The target is a DUF6968 domain-containing protein from Pseudomonadota, and the sequence shown may be only one domain of it: MIETPFVDRRFELDGGELIVRFFAPSKAPGGEFQCPYVIGWPEREVRRYACGEDGLQALMLAMRTVHSDLVESDAYKAGRLTWCDQADLDLPPTWGVGPLYDRPPQP
The binder is a nanobody, numbered here simply along the chain, and it starts as: QVQLQESGGGLVQAGGSLRLSCAASGTISIYDPMGWYRQAPGKQREWVAGIFGSGRGFYADFVKGRFTISRDNAKNTVFLQMNSLKPEDTAVYYCNRMFTGGDDPDGPWGKGTQVTVSS

The predicted pose of the binder on its target:
């Protein structure tokens, strides 16, 4: 089955990349929305989905779960996993308020 | 650390009712979607019902109409009202956060609560 990600993010990991891919949320037969995602660890891809009340919540919970999984990883704790060369991964719930957004204007 | 405690199971005659409870503590948010699962001896654990922080429940096809999931967000507690019980409902019942599906997450599981339905 060919899957096209809705959005992705490329993190810096050990001189290479960790790619996390999110797929468009869709309504499951049981009535919940599901947002599939893939964490592309070098040794093993982790393929999961998050459940939400609607597609927006499913997407947010997928990103929040990814954020939690990444910061609990050995790579993150060792300082080997970054986004834009910083430890703040800019994912929910702190999305949009980290150091990237506090930088003063440059002349 | 697993901070889930299931209770309310027991022995009941077919056609009877039971109400299961799940007390959650630690880092599990009362706004997280929650679910009930069950596992009969020699079988794989299977999803039974889920509930969102809004209180909206959703169910596996095999239990629709007989079970009702609910939550008390002030007490961080989830319930499963089981009516019209059948012998095939016999299993250990577990609660947890509604997991991401796909690869089987090694989530924390409680000890569960045994439900036994006699014919």
């Amino acid at each position: 089955m060919i899957e096209t990600p809705f959005v992705d993010r490329r993190f810096e990991l050990d001189g290479g990349e960790l790619i996390v891919r999110f797929f468009a949320p869709s309504k499951a037969p049981g009535g919940e929305f599901q947002c599939p995602y893939v964490i592309g660890w070098p040794e093993r891809e982790v393929r999961r989905y998050a459940c939400g009340e609607d597609g927006l919540q499913a997407l947010m919970l997928a990103m929040r779960t990814v954020h939690s999984d990444l910061v609990e990883s050995d790579a993150y704790k060792a300082g080997r996993l970054t986004w834009c060369d910083q430890a703040d991964l800019d994912l929910p719930p702190t999305w949009g308020v980290g150091p990237l957004y506090d930088r003063p204007p440059q002349p | 650390q697993v901070q889930l405690q299931e209770s309310g199971g027991g022995l009941v005659q077919a056609g009877g009712s039971l109400r299961l409870s799940c007390a959650a503590s630690g880092t599990i948010s009362i706004y997280d979607p929650m679910g009930w699962y069950r596992q009969a001896p020699g079988k794989q654990r299977e999803w039974v019902a889920g509930i969102f922080g809004s209180g909206r429940g959703f169910y596996a096809d095999f239990v629709k109409g007989r079970f009702t999931i609910s939550r008390d967000n002030a007490k961080n507690t989830v319930f499963l009202q089981m009516n019209s019980l059948k012998p095939e409902d016999t299993a250990v019942y577990y609660c947890n956060r509604m997991f991401t599906g796909g690869d089987d997450p090694d989530g924390p599981w409680g000890k569960g609560t045994q439900v036994t339905v006699s014919s």

The nanobody sits across a mixed surface of the target. A strand carrying Tyr37, another running through Arg48, Tyr49, Ala50, Cys51 and Gly52, and a helix with Gln57, Leu61, Arg64 and Thr65 form its core, with Glu32 and Glu53 close by. Arginines make one side positive, while the two glutamates make the other negative.

In the starting model, the binder's first loop (CDR1) places Asp32 by target Arg64 and Pro33 on Leu61. In CDR2, Phe52 covers Glu32, Gly52 and Glu53, Phe58 rests on Glu32, and Ser54 and Arg56 both hold Glu53, by a hydrogen bond and a salt bridge. In CDR3, Met98 lies on Cys51, Thr100 on Tyr37, Arg48 and Tyr49, Gly101 pairs backbone to backbone with Tyr49, and Asp103 grips Arg47.

Every structure here is computed, and so is every verdict on binding, which reflects how a structure prediction model scored the interface; nothing was measured. At each step, mutations are made to the template, the best design so far.

Problem: What happens if CDR2 takes Ser54Leu while CDR3 takes Thr100Glu?

Solution: The pair is predicted to be harmful, so the template stays. Ser54 had hydrogen-bonded to target Glu53, and Thr100 had lain against Tyr37, Arg48 and Tyr49. The model settles on no trustworthy pose for the variant, so its new contacts can't be read. One likely factor is that leucine's side chain cannot hydrogen-bond to Glu53.

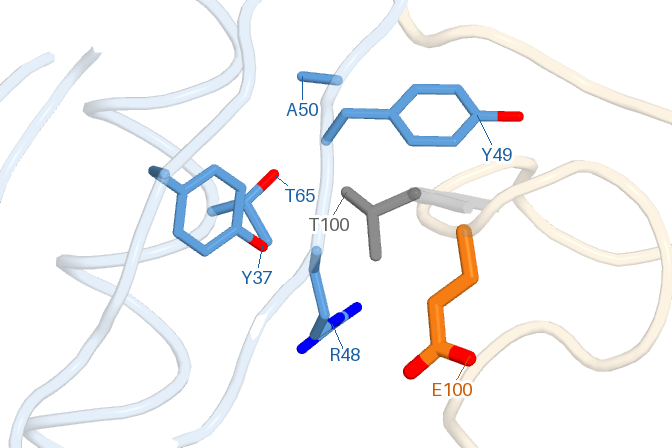
Thr100Glu near target Tyr37, Arg48 and Tyr49, with the old side chain in gray, the new one in orange and the target's residues in blue. These views use one predicted model apiece and draw its polar contacts as dashes; only those that persist from model to model count as bonds in the text.

Problem: Can CDR2 swap both its phenylalanines for serine, Phe52Ser and Phe58Ser, while CDR3 takes Gly101Trp?

Solution: This triple is less likely to bind, by the model, and is not kept. Phe52 had covered Glu32, Gly52 and Glu53 of the target, Phe58 had rested on Glu32, and Gly101 had paired with the Tyr49 backbone. The variant's placement is too uncertain to show what replaces them. Perhaps serine is simply too small to cover the surface that phenylalanine did.

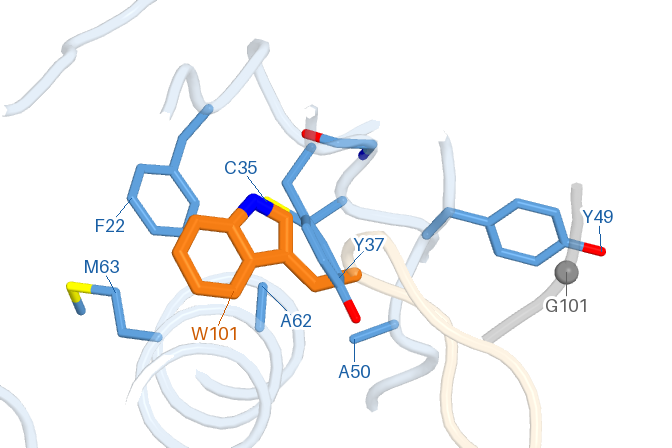
Gly101Trp laid onto the earlier design's pose, near target Pro36, Tyr37 and Tyr49.

Problem: How does CDR3 respond to a trimmed side chain, Thr100Ser, together with Pro105Ile?

Solution: The change is computed to be neutral, and the template is unchanged. Ser100 keeps only a faint touch on target Tyr49, where threonine had also met Tyr37 and Arg48. Residue 105 has no steady contact with the target before or after. It seems that a smaller hydroxyl-bearing residue is tolerated at position 100.

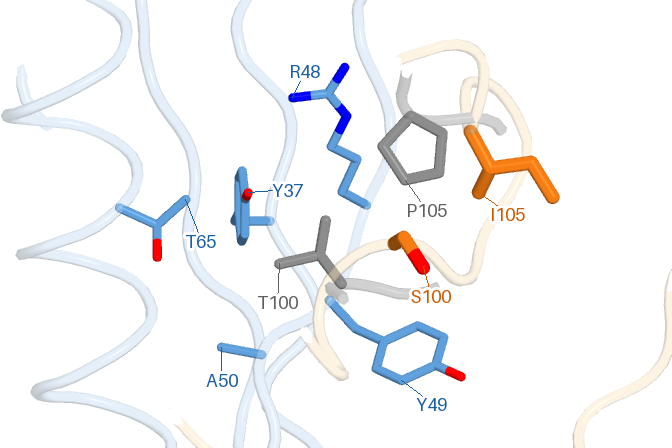
Thr100Ser and Pro105Ile, with target Tyr37, Arg48 and Tyr49 drawn.

Problem: What if three contact residues change at once, with Phe52Met and Arg56Ala in CDR2 and Thr100Ala in CDR3?

Solution: Together they are computed to be unfavorable, and the template holds. Phe52 and Arg56 had both met target Glu53, the arginine through a salt bridge, and Thr100 had sat over Tyr37, Arg48 and Tyr49. No reliable pose emerges for the variant. Alanine has no charge to pair with Glu53, which may be part of the loss.

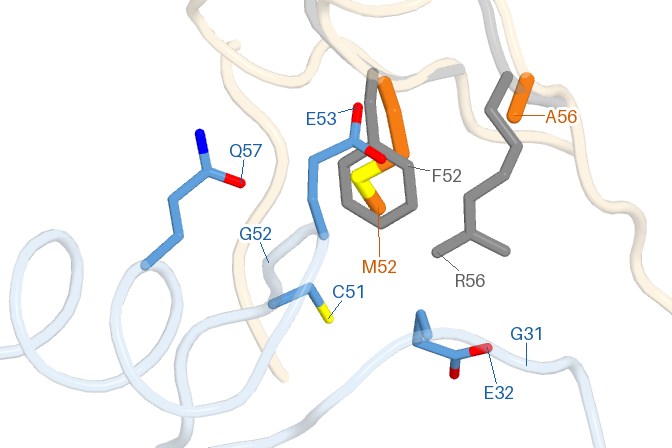
Phe52Met and Arg56Ala beside target Glu32, Gly52 and Glu53.

Problem: Would a rigid residue serve in CDR2, through Phe52Pro, alongside Gly102Ser in CDR3?

Solution: By the model, this version is less likely to bind and goes no further. Phe52 had covered target Glu32, Gly52 and Glu53, whereas Gly102 had only grazed Arg47 and Tyr49. The predicted pose is again too unsure to read. Proline's smaller ring probably covers less of the surface, though the two mutations were not separated.

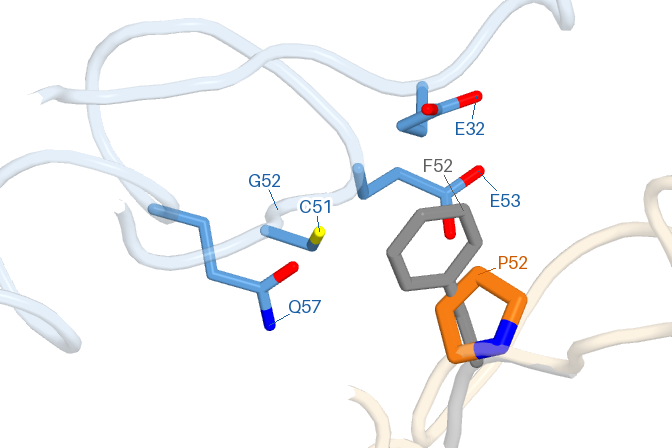
Phe52Pro laid onto the earlier design's pose, near target Glu32, Gly52 and Glu53.

Problem: Can two polar contact residues turn nonpolar, Ser54Ala in CDR2 and Asp103Phe in CDR3?

Solution: The combination is predicted to be harmful, and the template remains. Ser54 had hydrogen-bonded to target Glu53, while Asp103 had held Arg47 through both its backbone and its side chain. The model can't place the variant with confidence. Alanine lacks the hydroxyl that serine could offer Glu53, a plausible share of the damage.

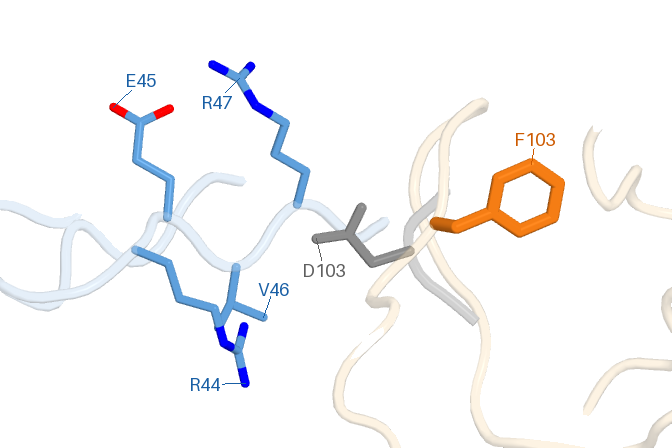
Asp103Phe near target Arg44 and Arg47.

Problem: Do larger hydrophobic side chains help, with Ile28Phe and Met34Phe in and beside CDR1 and Gly101Met in CDR3?

Solution: The trio is predicted to be harmless but no better, so it is not carried forward. Residues 28 and 34 touch nothing steadily in either design. Met101 keeps the backbone pairing with target Tyr49 and adds side-chain packing there. Binder Met98 and Phe99 also gain contacts, with Cys51, Tyr37 and Leu61, while Thr100 loses its hold on Tyr49. Position 101 may tolerate methionine because its key contact is through the backbone; why the gains bring no predicted benefit is unclear.

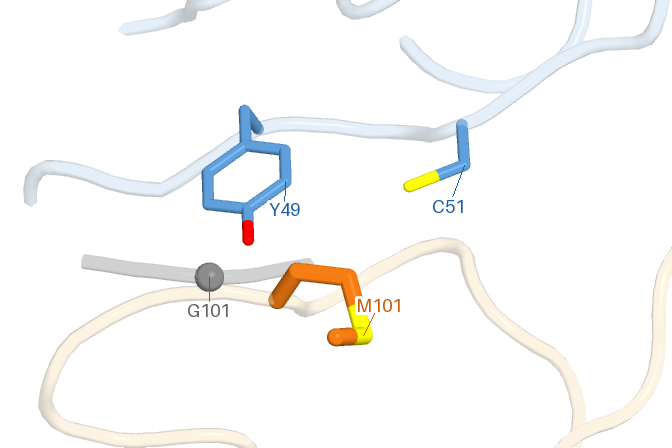
Gly101Met near target Tyr49 and Cys51.

Problem: How much do close relatives matter in CDR2, with Phe52Tyr and Arg56Lys?

Solution: Even this gentle pair is computed to be unfavorable, leaving the template in place. The original residues had covered target Glu32, Gly52 and Glu53 and formed a salt bridge with Glu53. The variant has no dependable pose, and the known contacts don't explain the drop, since tyrosine is still aromatic and lysine still positive. Exact side-chain shape may matter here.

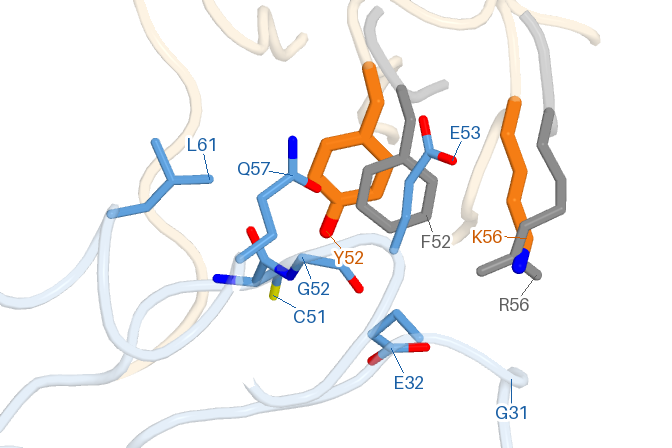
Phe52Tyr and Arg56Lys near target Glu32, Gly52 and Glu53.

Problem: What do Phe52Asp in CDR2 and Thr100His with Gly101Ala in CDR3 do together?

Solution: This variant is less likely to bind, by the model, and is set aside. It alters residues that had met target Glu32, Gly52 and Glu53 on one side and Tyr37, Arg48 and Tyr49 on the other. Its own pose is not predicted firmly enough to interpret. An aspartate beside Glu32 and Glu53 would bring like charges together, a likely handicap.

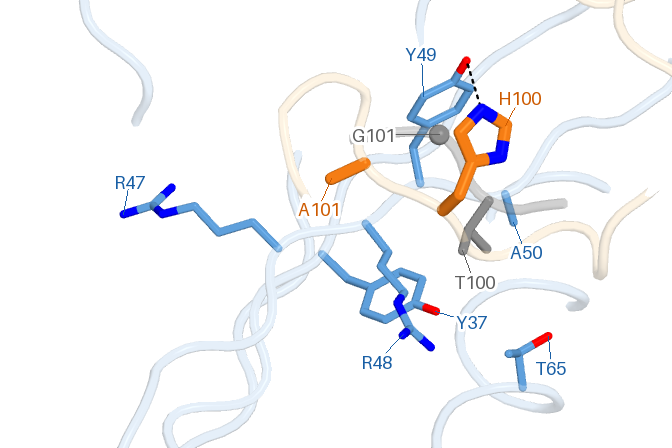
Thr100His and Gly101Ala near target Tyr37, Arg48 and Tyr49.

Problem: Can CDR3 do without two of its original residues, through Gly101Ala and Asp103Met?

Solution: Predicted binding comes out about level, and the template is kept. Ala101 trades the backbone bond with target Tyr49 for packing on it, and Met103 merely brushes Arg47, which Asp103 had gripped. Binder Asp32 also loses its salt bridge with Arg64, and Thr100 its packing on Tyr49. So many losses at no predicted cost suggest these contacts contribute less than they appear to.

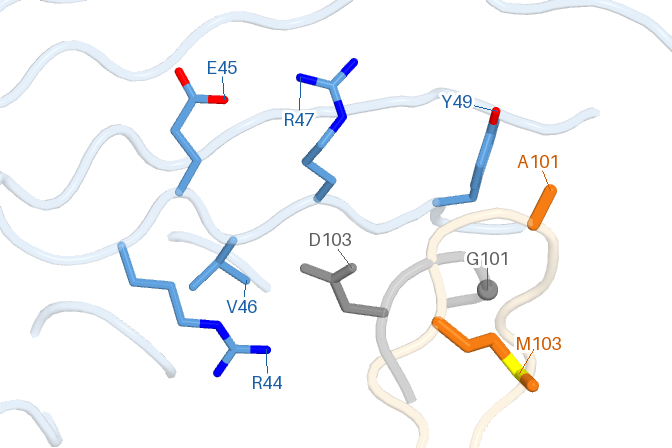
Asp103Met and Gly101Ala near target Arg47 and Tyr49.

Problem: What follows from Pro33Thr in CDR1 and Phe99Ile in CDR3?

Solution: The pair is predicted to be helpful, by a large margin, and becomes the new template. The binder shifts on the target. Pro33 had rested on Leu61; Thr33 instead packs on Cys51 and its side chain hydrogen-bonds to the Cys51 backbone. Ile99 packs on Arg48 and pairs backbone to backbone with Tyr49, where Phe99 had made only light contact. Tyr31 now meets Arg64 and Trp47 meets Gly30, though Asp32 loses its salt bridge with Arg64. Threonine's hydroxyl, which proline lacks, probably helps, but the two mutations share the credit.

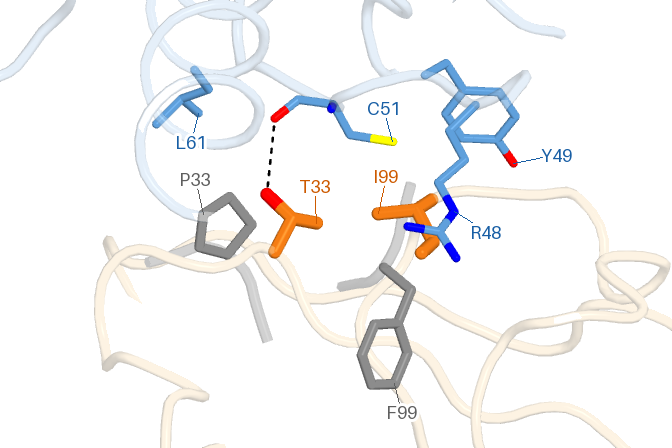
Pro33Thr and Phe99Ile near target Arg48, Tyr49, Cys51 and Leu61.

Problem: How does the new template take Ser54Leu and Phe58Tyr in CDR2 with Gly101Thr in CDR3?

Solution: These three are computed to be strongly unfavorable, so the template with Thr33 and Ile99 stays. They replace a hydrogen bond to target Glu53, packing on Glu32 and a backbone bond to Tyr49, and the model finds no convincing arrangement in return. Leucine's inability to hydrogen-bond to Glu53 is one candidate cause among three mutations.

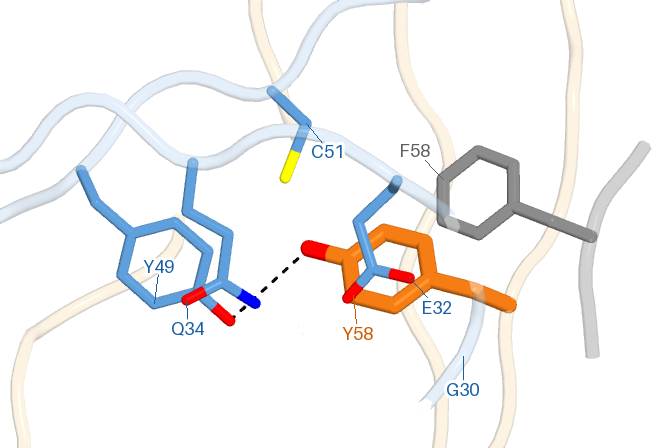
Phe58Tyr near target Glu32.

Problem: Can CDR1 carry two asparagines, Tyr31Asn and Asp32Asn, while CDR2 stiffens with Gly53Pro?

Solution: This set is more likely to bind, by the model, a plain gain that makes it the template. The pose shifts again. Asn32 hydrogen-bonds to target Thr65, where Asp32 had no steady partner in the previous template. Asn31 only skims Arg64, which Tyr31 had packed against, and Pro53 lightly meets Gln57 and Leu61. Trp47 lets go of Gly30. A polar, uncharged asparagine seems a good match for Thr65, although no single mutation can claim the improvement.

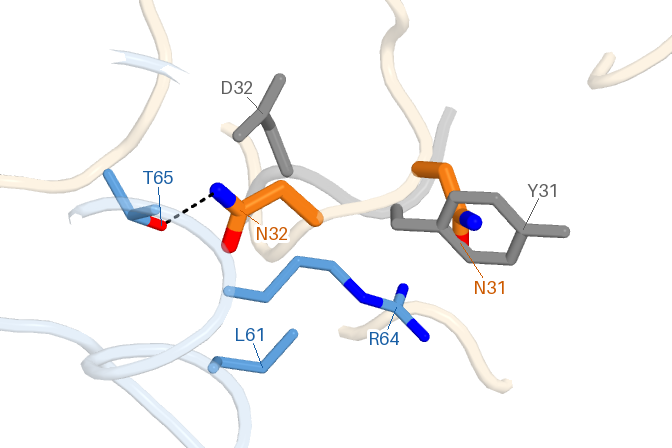
Tyr31Asn and Asp32Asn near target Leu61, Arg64 and Thr65.

Problem: What if Phe58Ile alters CDR2 while Asp104Arg and Gly107Pro alter CDR3?

Solution: The result is predicted to be very harmful, and the template stands. Asp104 had formed a salt bridge with target Arg48; Arg104 instead sits near Arg44, another positive charge. Ile58 only grazes Gly30 and Glu32, and the backbone bonds from Ile99 and Gly101 to Tyr49 disappear. New packing by Pro53 on Gln57 and Thr100 on Tyr49 doesn't make up for it. Swapping attraction for repulsion at position 104 is the likeliest contributor.

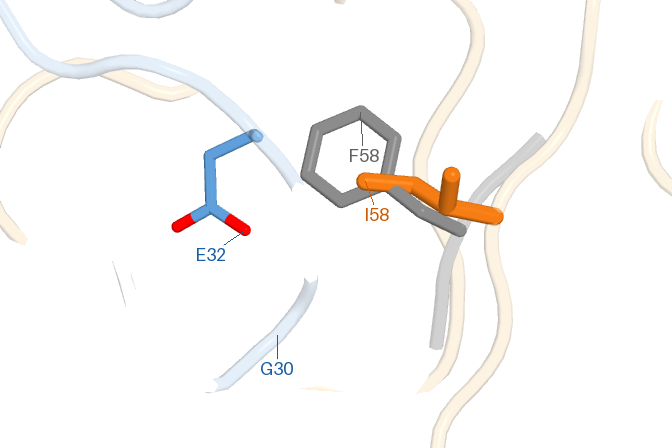
Phe58Ile near target Gly30 and Glu32.

Problem: Does an extra positive charge in CDR2, Ser54Arg, work alongside Asp106Asn and Gly107Ser in CDR3?

Solution: Overall it is computed to be unfavorable, and nothing is carried forward. Arg54 does pack on target Glu53 and form a salt bridge with it, replacing serine's hydrogen bond. However, Asn106 loses the salt bridge Asp106 had with Arg44 and only touches Arg48. Gly101 also loses its backbone bond to Tyr49, while Asp104 gains packing on Arg48 and residue 107 barely changes. The missing negative charge at 106 may outweigh the new pairing at 54.

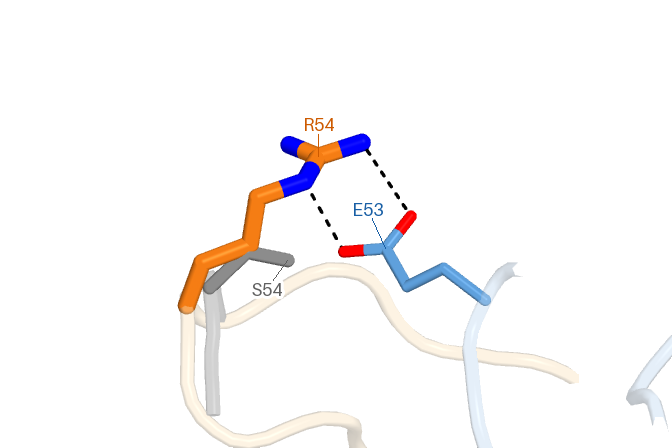
Ser54Arg near target Glu53.

Problem: Can Thr33Ile in CDR1 and Arg56Ser in CDR2 replace two polar contacts?

Solution: The two are much less likely to bind, by the model, so the template keeps both original residues. Thr33 had packed on target Cys51 and hydrogen-bonded to its backbone, and Arg56 had formed a salt bridge with Glu53. No pose of the variant earns confidence. Isoleucine is similar in size to threonine but has no hydroxyl, which may explain part of the drop.

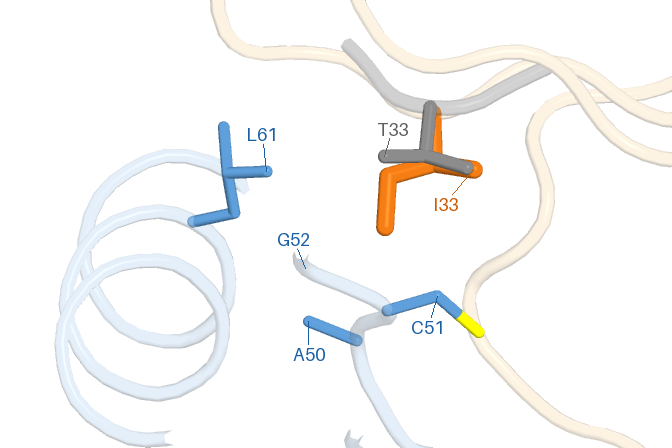
Thr33Ile laid onto the earlier design's pose, near target Cys51 and Leu61.

Problem: How does CDR2 cope with three neighboring mutations, Phe52Met, Pro53Ala and Ser54Arg?

Solution: They are predicted to be severely harmful, and the template is unchanged. Phe52 had covered target Glu32, Gly52 and Glu53, Pro53 had lightly met Gln57 and Leu61, and Ser54 had hydrogen-bonded to Glu53. The variant's pose is too doubtful to tell what remains. Methionine lacks phenylalanine's flat aromatic ring, a possible reason, but the three effects can't be separated.

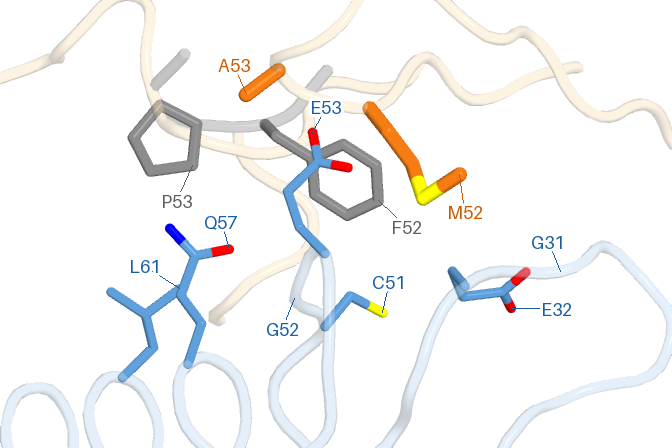
Phe52Met and Pro53Ala near target Glu32, Gly52, Glu53 and Gln57.

The best design overall is the template carrying Tyr31Asn, Asp32Asn, Pro33Thr, Gly53Pro and Phe99Ile, and it is predicted to bind far better than the start: QVQLQESGGGLVQAGGSLRLSCAASGTISINNTMGWYRQAPGKQREWVAGIFPSGRGFYADFVKGRFTISRDNAKNTVFLQMNSLKPEDTAVYYCNRMITGGDDPDGPWGKGTQVTVSS

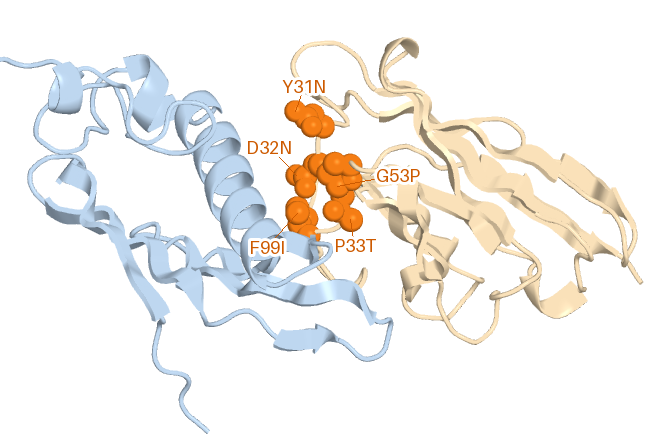
The whole final complex, with the target in pale blue, the binder in pale orange and the side chains that differ from the start as orange spheres.

What, then, does this target want from a binder? In CDR1, the predictions favor small polar side chains: Thr33 for the Cys51 backbone and Asn32 for Thr65. In CDR2, they favor keeping phenylalanine at 52 and 58, over Glu32 and its surroundings, with Ser54 and Arg56 on Glu53. Every variant that changed any of these four scored worse, even with tyrosine at 52 or 58, lysine at 56 or a salt-bridging arginine at 54, though always in company with other mutations.

In CDR3, Ile99 suits the stretch at Arg48 and Tyr49, next to Met98 on Cys51, while Asp104 and Asp106 answer the positive charges of Arg48 and Arg44. Position 100 tolerates serine, but variants with glutamate, alanine or histidine there fared worse. Position 101 works mostly through its backbone: methionine and alanine can each be neutral there, while the sets containing tryptophan or threonine did poorly. Asp103 looks less essential, since one set replacing it with methionine was neutral.

The predictions advise against placing negative charge near Glu32 and Glu53, adding positive charge near Arg44 and Arg48, or giving up the polar groups that meet Glu53 and the Cys51 backbone. Because mutations were nearly always tested together, these are leanings to test one at a time, not settled rules.